# Fitting a nanobody to SpoVG

An exposed phenylalanine on a strand of the Phytoplasma septation protein SpoVG meets both CDR2 and CDR3 of the nanobody studied here. All structures and changes in binding described below come from computation, not measurement.

Target sequence: MGTFENEDSQSNLQVTNVKVNLYPNSKTRLRGKASITLNDCFVVHGIKIIEGERSLFIAMPSTKNSKGVYIDIAHPITQETRQMIEEECKKVFQEVTENNSQLEGNGPIEDDILSV

Starting nanobody: EVQLVESGGGLVQAGGSLRLFCAASGFSLYDYNVAWLRQAPGKRREWVAYIDFDGETGEADSVRDRFTISRDNAKNTVSLQMNSLKPEDTAIYFCAAIDGRRFAADDSEDLYQHWGQGTQVTVSS

Predicted complex (target, then binder):
């Protein structure tokens, strides 16, 4: 008999909301910025969505220190958590991108037919 | 084989200029951040400049306005333009690379995954 109760009794870190702003005209590899909400109670802004050589990846928000080096100011400490955050950001990025493509391609249907 | 190779070092008179190159072979620098560091005889290695995968740069105060870092992803290189050189710039210059997808929690040299062997810059008065 396993000890599943320990896992069931723990609150796992979850991304409970993602908002993505697109940067389609960026001159750099920046494709979007994300804000994530963790466990419905904590928000991280300024996550960058970057076009990498093979796939999109995220960069956590950072600041320049007194030596001129950028350091992350909010970041996961495990690769598992980073992958979870990254996949959620990429999922919403794709959804927002597809919705914008559909909106740009779909004009309003404005025919009022008076034959009724 | 994965390696970084520096070039462009040499002897130059004070007030002169040199351009250093850091070339990667066996892997792409496209998603990497790259730094230049230097070590003068009897001193600790010190950070000089960096460029991230997206082209954002930073320079140490001691070289600001004199050194410019740039990257050329098509050639898989990073370069350091060094102007107005001073005798105190005499050092072995190293390039080092860290994957831009990794955590950047501090500026520790232990985070760099690839290092060049160094190129000597000597500035005579």
């Amino acid at each position: 008999m396993g000890t599943f109760e320990n896992e069931d009794s723990q609150s796992n870190l979850q991304v409970t909301n993602v908002k993505v702003n697109l940067y389609p005209n960026s001159k750099t590899r920046l494709r979007g910025k994300a804000s994530i909400t963790l466990n419905d109670c904590f928000v991280v802004h300024g996550i960058k969505i970057i076009e990498g050589e093979r796939s999109l990846f995220i960069a956590m928000p950072s600041t320049k220190n007194s030596k001129g080096v950028y350091i992350d100011i909010a970041h996961p400490i495990t690769q598992e958590t980073r992958q979870m955050i990254e996949e959620e950001c990429k999922k919403v990025f794709q959804e927002v991108t597809e919705n914008n493509s559909q909106l740009e391609g779909n004009g309003p249907i404005e025919d009022d037919i008076l034959s009724v | 084989e994965v390696q970084l190779v520096e070039s462009g070092g040499g002897l130059v008179q004070a007030g002169g200029s040199l351009r250093l190159f850091c070339a990667a072979s066996g892997f792409s620098l496209y998603d990497y951040n790259v730094a230049w560091l230097r070590q003068a005889p009897g001193k600790r290695r010190e950070w000089v400049a960096y460029i991230d995968f997206d082209g954002e740069t930073g320079e140490a105060d001691s070289v600001r306005d004199r050194f410019t870092i740039s990257r050329d992803n098509a050639k898989n290189t990073v370069s350091l333009q060094m102007n107005s050189l001073k005798p105190e710039d005499t050092a072995i210059y190293f390039c080092a690379a860290i994957d831009g997808r990794r955590f950047a929690a501090d500026d520790s040299e232990d985070l760099y995954q690839h290092w060049g062997q160094g190129t000597q810059v000597t500035v005579s008065s």

Numbering runs sequentially along each chain rather than following an antibody scheme. Mutations are always in the binder, and each candidate is made from and compared with the current lead, initially the starting nanobody.

## 1. Tyr30Phe+Asp107Gly

Is Tyr30Phe+Asp107Gly predicted to bind more tightly or more loosely than the current lead?

Neither; predicted affinity is about the same, so the lead stays. In CDR1, Phe30 keeps the tyrosine's contacts with target Arg29 and Glu53, suggesting the hydroxyl is dispensable. In CDR3, Gly107 gives up a salt bridge to target Lys67 at no evident net cost.

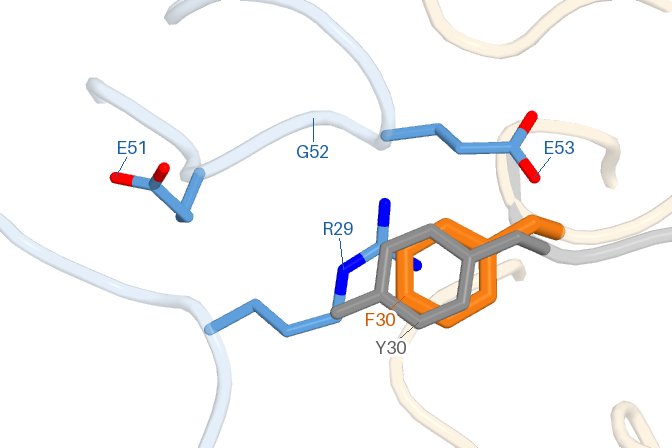
Tyr30Phe beside target Arg29 and Glu53, with the old side chain gray, the new one orange and target residues blue. Throughout, dashed lines are the polar contacts of just the one model drawn; the text counts only contacts that most of the models share.

## 2. Asp54Leu+Ala104Gly

What is the predicted effect of Asp54Leu+Ala104Gly on binding?

Positive, and this candidate becomes the lead. CDR2's Asp54 only grazes target Arg29, whereas Leu54 rests against Thr28, Arg29 and Ile50. CDR3's Gly104 loses a backbone hydrogen bond to target Asp72. The added nonpolar packing plausibly outweighs that loss, though neither mutation is tested alone.

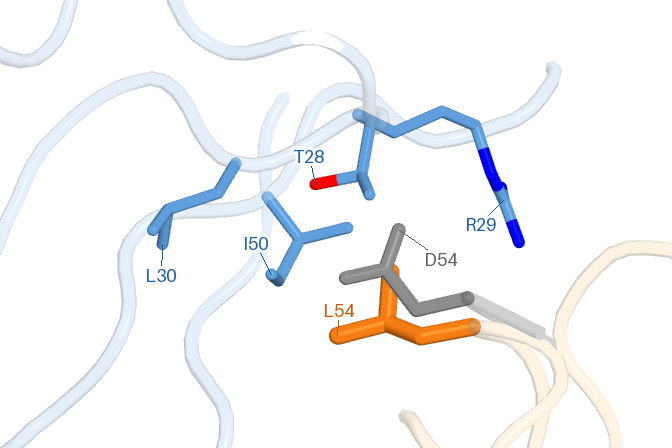
Asp54Leu with target Thr28, Arg29 and Ile50.

## 3. Tyr30Ser+Gly104Ser

Is Tyr30Ser+Gly104Ser expected to make a better binder?

No, a far worse one is predicted. The complex cannot be modelled reliably, so the new contacts are unknown. Serine may be too small to replace Tyr30 against target Arg29, Gly52 and Glu53, and Ser104 may crowd the approach to target Asp72.

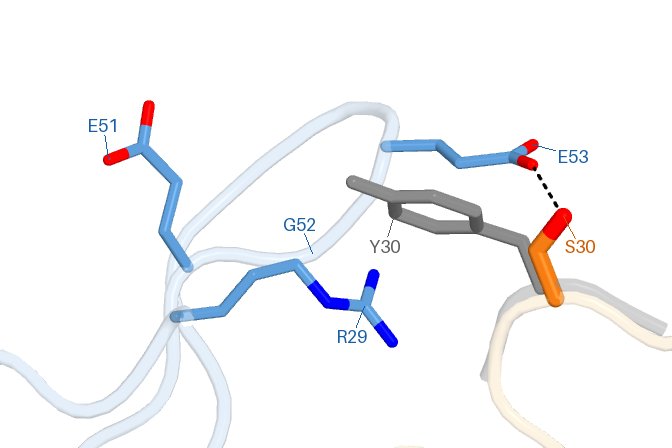
Tyr30Ser with target Arg29, Gly52 and Glu53.

## 4. Asp31Tyr+Phe103Trp

Is Asp31Tyr+Phe103Trp worth synthesizing for tighter binding?

No, predicted binding is far weaker, with no dependable placement on the target. In the lead, CDR1's Asp31 forms a salt bridge with target Arg29, and CDR3's Phe103 lies against target Pro76, Ile77, Thr78 and Arg82. Lost charge and extra bulk could both contribute.

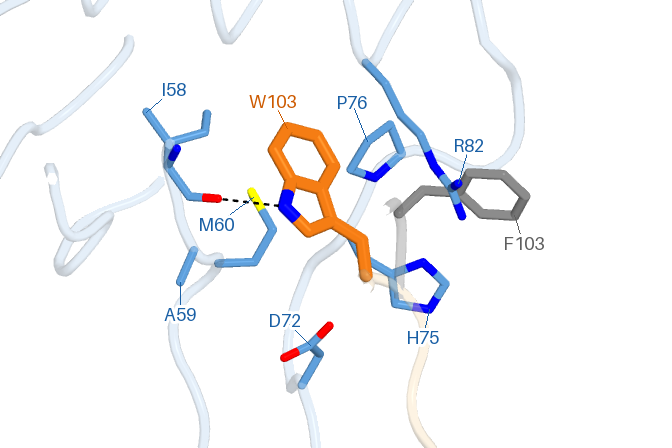
Phe103Trp with target Met60, His75, Pro76 and Arg82.

## 5. Arg102Ser+Asp106Leu

Does Arg102Ser+Asp106Leu tighten or loosen predicted binding?

It tightens it, and both CDR3 mutations enter the lead. Ser102 drops a backbone hydrogen bond to target Arg82, and Leu106 merely brushes target Val69, Tyr70 and Ile71, so their own contacts explain little. The benefit may be indirect: binder Gly104 gains a backbone hydrogen bond to target Asp72, while binder Glu56 and Phe103 gain packing against target Tyr70 and His75, respectively.

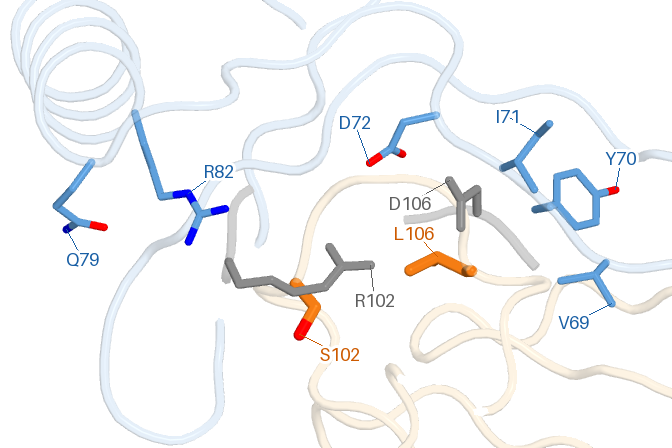
Arg102Ser+Asp106Leu with target Tyr70, Ile71, Asp72 and Arg82.

## 6. Ser102Arg+Leu106Arg

What effect is Ser102Arg+Leu106Arg computed to have on binding?

A positive one, making this the current lead. Arg106 forms a salt bridge with target Asp72 and a hydrogen bond to the backbone of Tyr70, while binder Ala105 settles against target Ile71. The restored Arg102 makes little contact. Only position 106 now differs from candidate 2, suggesting that a positive charge suits this acidic spot better than the original aspartate.

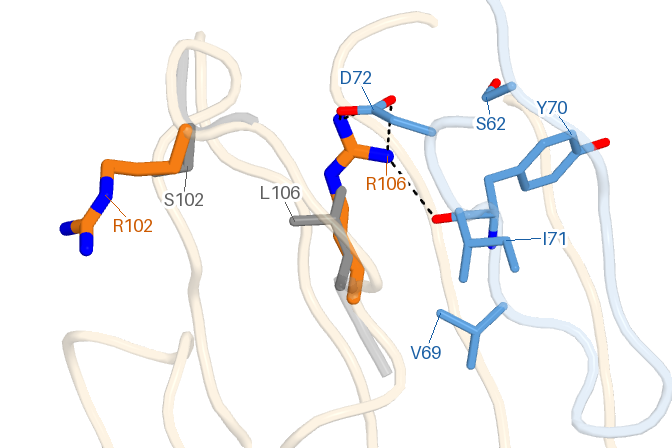
Ser102Arg+Leu106Arg with target Tyr70, Ile71 and Asp72.

## 7. Gly58Asp+Phe103Ser

Does Gly58Asp+Phe103Ser improve the binder?

No, it is predicted to bind far worse. CDR2's Asp58 gains a salt bridge to target Lys64 and a hydrogen bond to Tyr70. However, the lead's Phe103 sits among target Ile58, Met60, His75, Pro76 and Arg82, and serine reaches only His75. Vacating this largely nonpolar patch probably costs more than the polar contacts return.

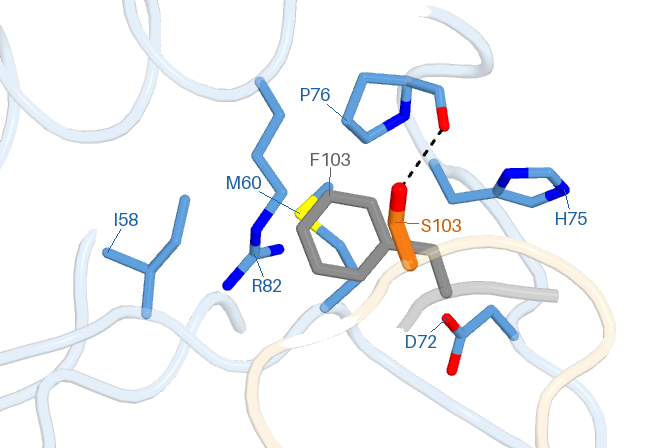
Phe103Ser with target Ile58, Met60, His75 and Pro76.

## 8. Asp31Tyr+Phe103Tyr

If tighter binding is the goal, is Asp31Tyr+Phe103Tyr worth making?

No, it is expected to bind far more weakly. Without a trustworthy structure, the cause is uncertain. Tyr31 cannot reproduce the salt bridge to target Arg29, and Tyr103 would bring a polar hydroxyl toward target Ile58 and Met60.

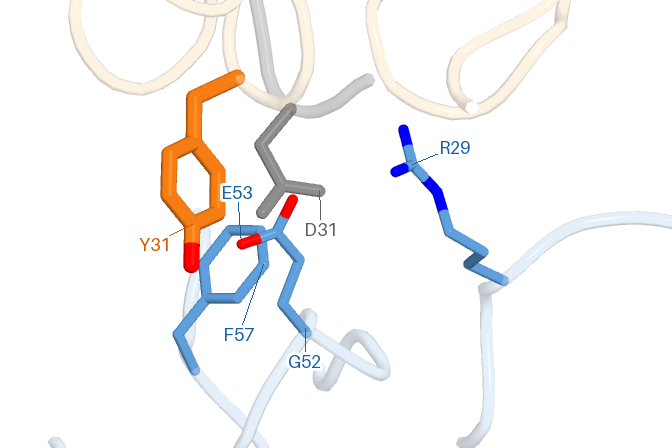
Asp31Tyr with target Arg29, Gly52, Glu53 and Phe57.

## 9. Tyr50Phe+Arg106Tyr

Relative to the current lead, is Tyr50Phe+Arg106Tyr modelled as tighter or looser?

Looser. CDR2's Phe50 retains the packing against target Val69 and Tyr70, although binder Glu56 loses contact with Tyr70. Tyr106 still hydrogen-bonds to the backbone of target Tyr70 and now also leans on that residue. Its hydrogen bond to target Asp72, however, may be a poor substitute for arginine's salt bridge.

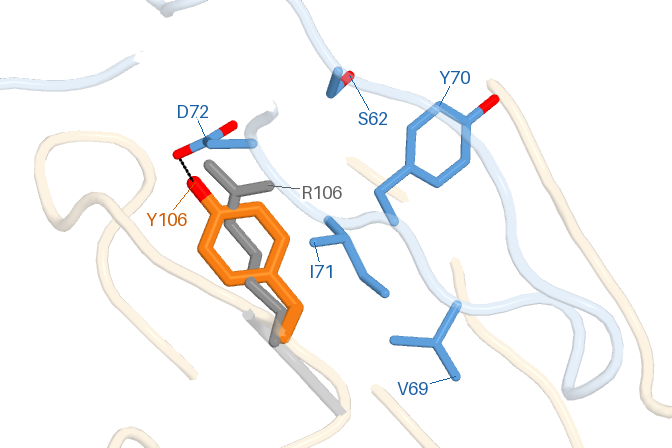
Arg106Tyr with target Val69, Tyr70 and Asp72.

## 10. Gly58Tyr+Phe103Tyr

How does Gly58Tyr+Phe103Tyr affect predicted binding?

Very negatively. Tyr58 finds no stable partner, and Tyr103 keeps most of phenylalanine's neighbours but loses target Ile58. Binder Tyr50, Glu56 and Arg106 all lose contacts with target Tyr70, suggesting that added bulk disturbs the fit along that strand.

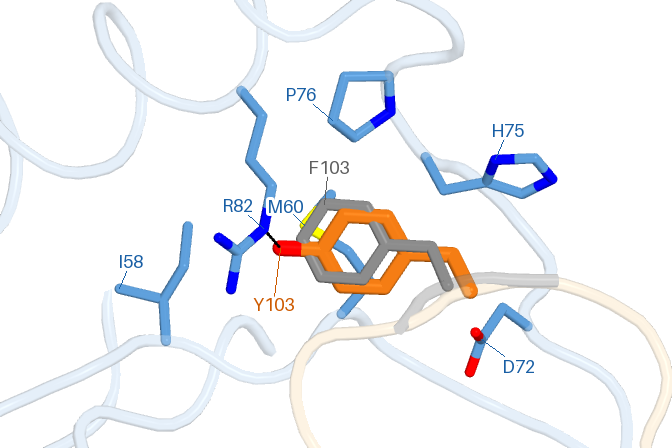
Phe103Tyr with target Ile58, Met60, His75 and Arg82.

## 11. Asp31Glu+Phe103Tyr

Does Asp31Glu+Phe103Tyr make this a better binder?

No, the prediction is worse. Glu31 keeps its negative charge near target Glu53 but loses the salt bridge to Arg29, so side-chain length seems to matter. Binder Ser28 also loses its hydrogen bond to Glu53. Tyr103 adds hydrogen bonds to target Glu86 and the backbone of Ile58, apparently too little to compensate.

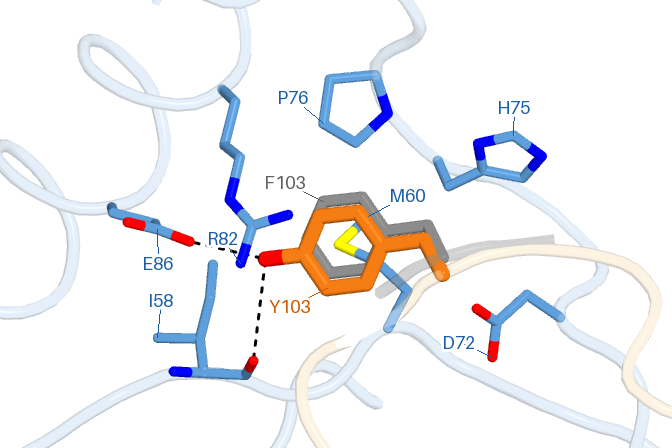
Phe103Tyr with target Ile58, Met60, Arg82 and Glu86.

## 12. Tyr30Arg+Asp31Tyr

Does Tyr30Arg+Asp31Tyr merit synthesis in a search for tighter binding?

No, its computed binding is weaker. Tyr31 hydrogen-bonds to target Arg29 and the backbone of Glu51, but the salt bridge is gone, and Arg30 puts a like charge beside Arg29. Repulsion may explain why binder Phe53 and Leu54 also lose contacts with that arginine.

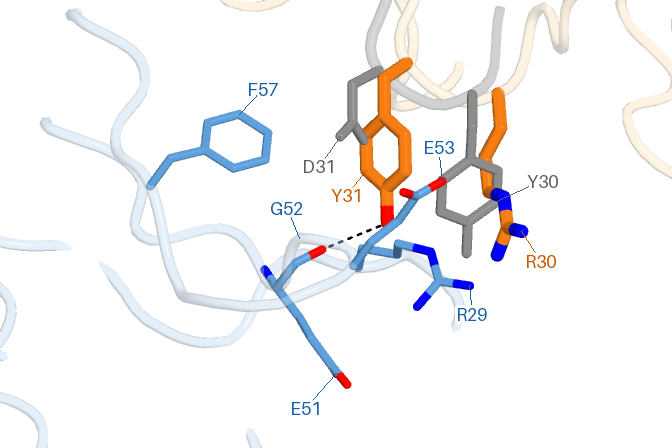
Tyr30Arg+Asp31Tyr with target Arg29, Glu51 and Phe57.

## 13. Arg101Tyr+Phe103Leu

Is Arg101Tyr+Phe103Leu expected to hold the target more tightly or more loosely?

Far more loosely. CDR3's Tyr101 preserves arginine's contacts with target Phe57 and Arg82. Leu103 retains only Arg82, and binder Gly104 and Arg106 lose hydrogen bonds to the target backbone. Hydrophobicity alone seems insufficient at position 103, where a broad ring reaches more of the patch.

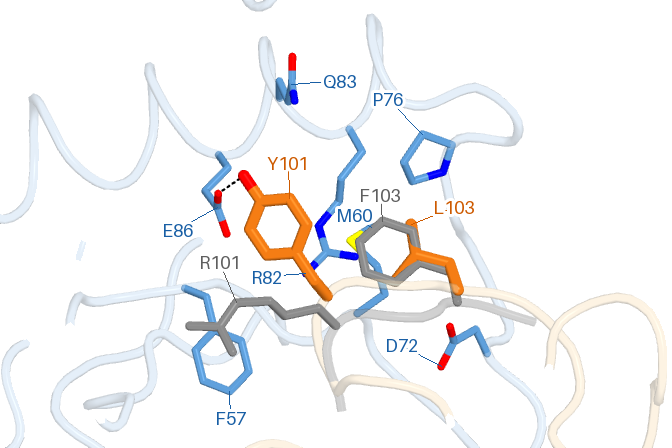
Arg101Tyr+Phe103Leu with target Phe57, Met60, Pro76 and Arg82.

## 14. Gly58Leu+Tyr112Gln

What is the modelled effect of Gly58Leu+Tyr112Gln on binding?

Strongly negative. Leu58 gains packing against target Lys64, while CDR3's Gln112 loses a faint contact with target Val69. Binder Trp47 shifts from target Lys67 to Gly68, and binder Tyr50 and Glu56 lose target Val69 and Tyr70, respectively. Leucine may crowd this region, or Tyr112 may help support CDR3.

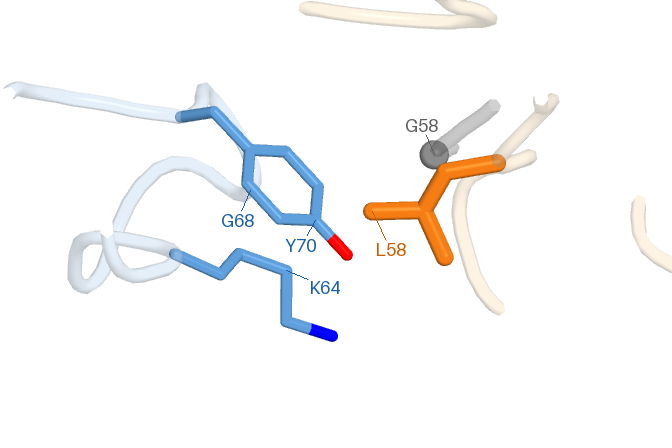
Gly58Leu with target Lys64, Gly68 and Tyr70.

## 15. Arg101Lys+Asp107Asn

Does Arg101Lys+Asp107Asn yield a better binder?

No, predicted binding is far worse. Lys101 keeps the contacts with target Phe57 and Arg82. Asn107 loses the salt bridge to target Lys67 and a hydrogen bond to Asn65, and binder Arg106 loses its bond to target Tyr70. Because candidate 1 tolerates losing Asp107 in an earlier lead, the missing salt bridge is at best a partial explanation.

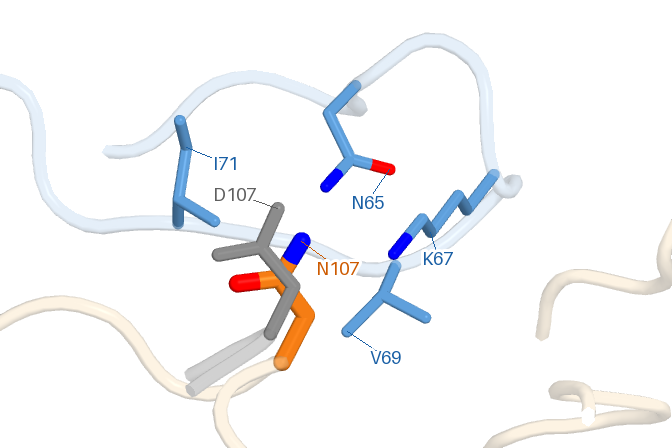
Asp107Asn with target Asn65, Lys67 and Val69.

## What SpoVG wants from a binder

Candidate 6 is the best overall. It differs from the start by Asp54Leu+Ala104Gly+Asp106Arg and is predicted to bind far better, with a confidently modelled interface.

Final sequence: EVQLVESGGGLVQAGGSLRLFCAASGFSLYDYNVAWLRQAPGKRREWVAYIDFLGETGEADSVRDRFTISRDNAKNTVSLQMNSLKPEDTAIYFCAAIDGRRFGARDSEDLYQHWGQGTQVTVSS

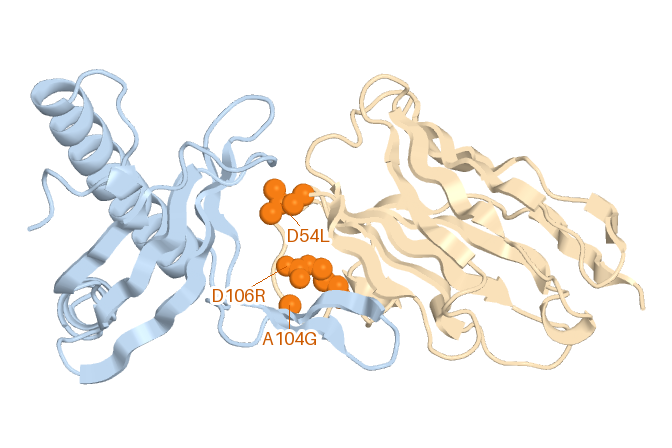
The final complex, with the target pale blue, the binder pale orange and side chains that differ from the start as orange spheres.

Because mutations come in pairs, preferences at single positions are mostly inferences. In CDR3, the predictions favor phenylalanine at 103 against target Ile58, Met60, His75, Pro76 and Arg82, and arginine at 106 opposite target Asp72. Gly104 offers its backbone to that same aspartate, and Arg101 and Asp107 are safest retained.

In CDR1, they favor an aromatic ring at 30 and a short acidic side chain at 31, both meeting target Arg29. In CDR2, they favor nonpolar Phe53 and Leu54 against target Ile50, with glycine at 58 apparently leaving room for nearby binder residues to reach target Val69 and Tyr70.

The predictions argue against replacing Phe103, even with another aromatic, lengthening or neutralizing Asp31, adding a side chain at 58, or placing positive charge beside target Arg29. New hydrogen bonds and salt bridges seem worth little when they come at the expense of the existing fit.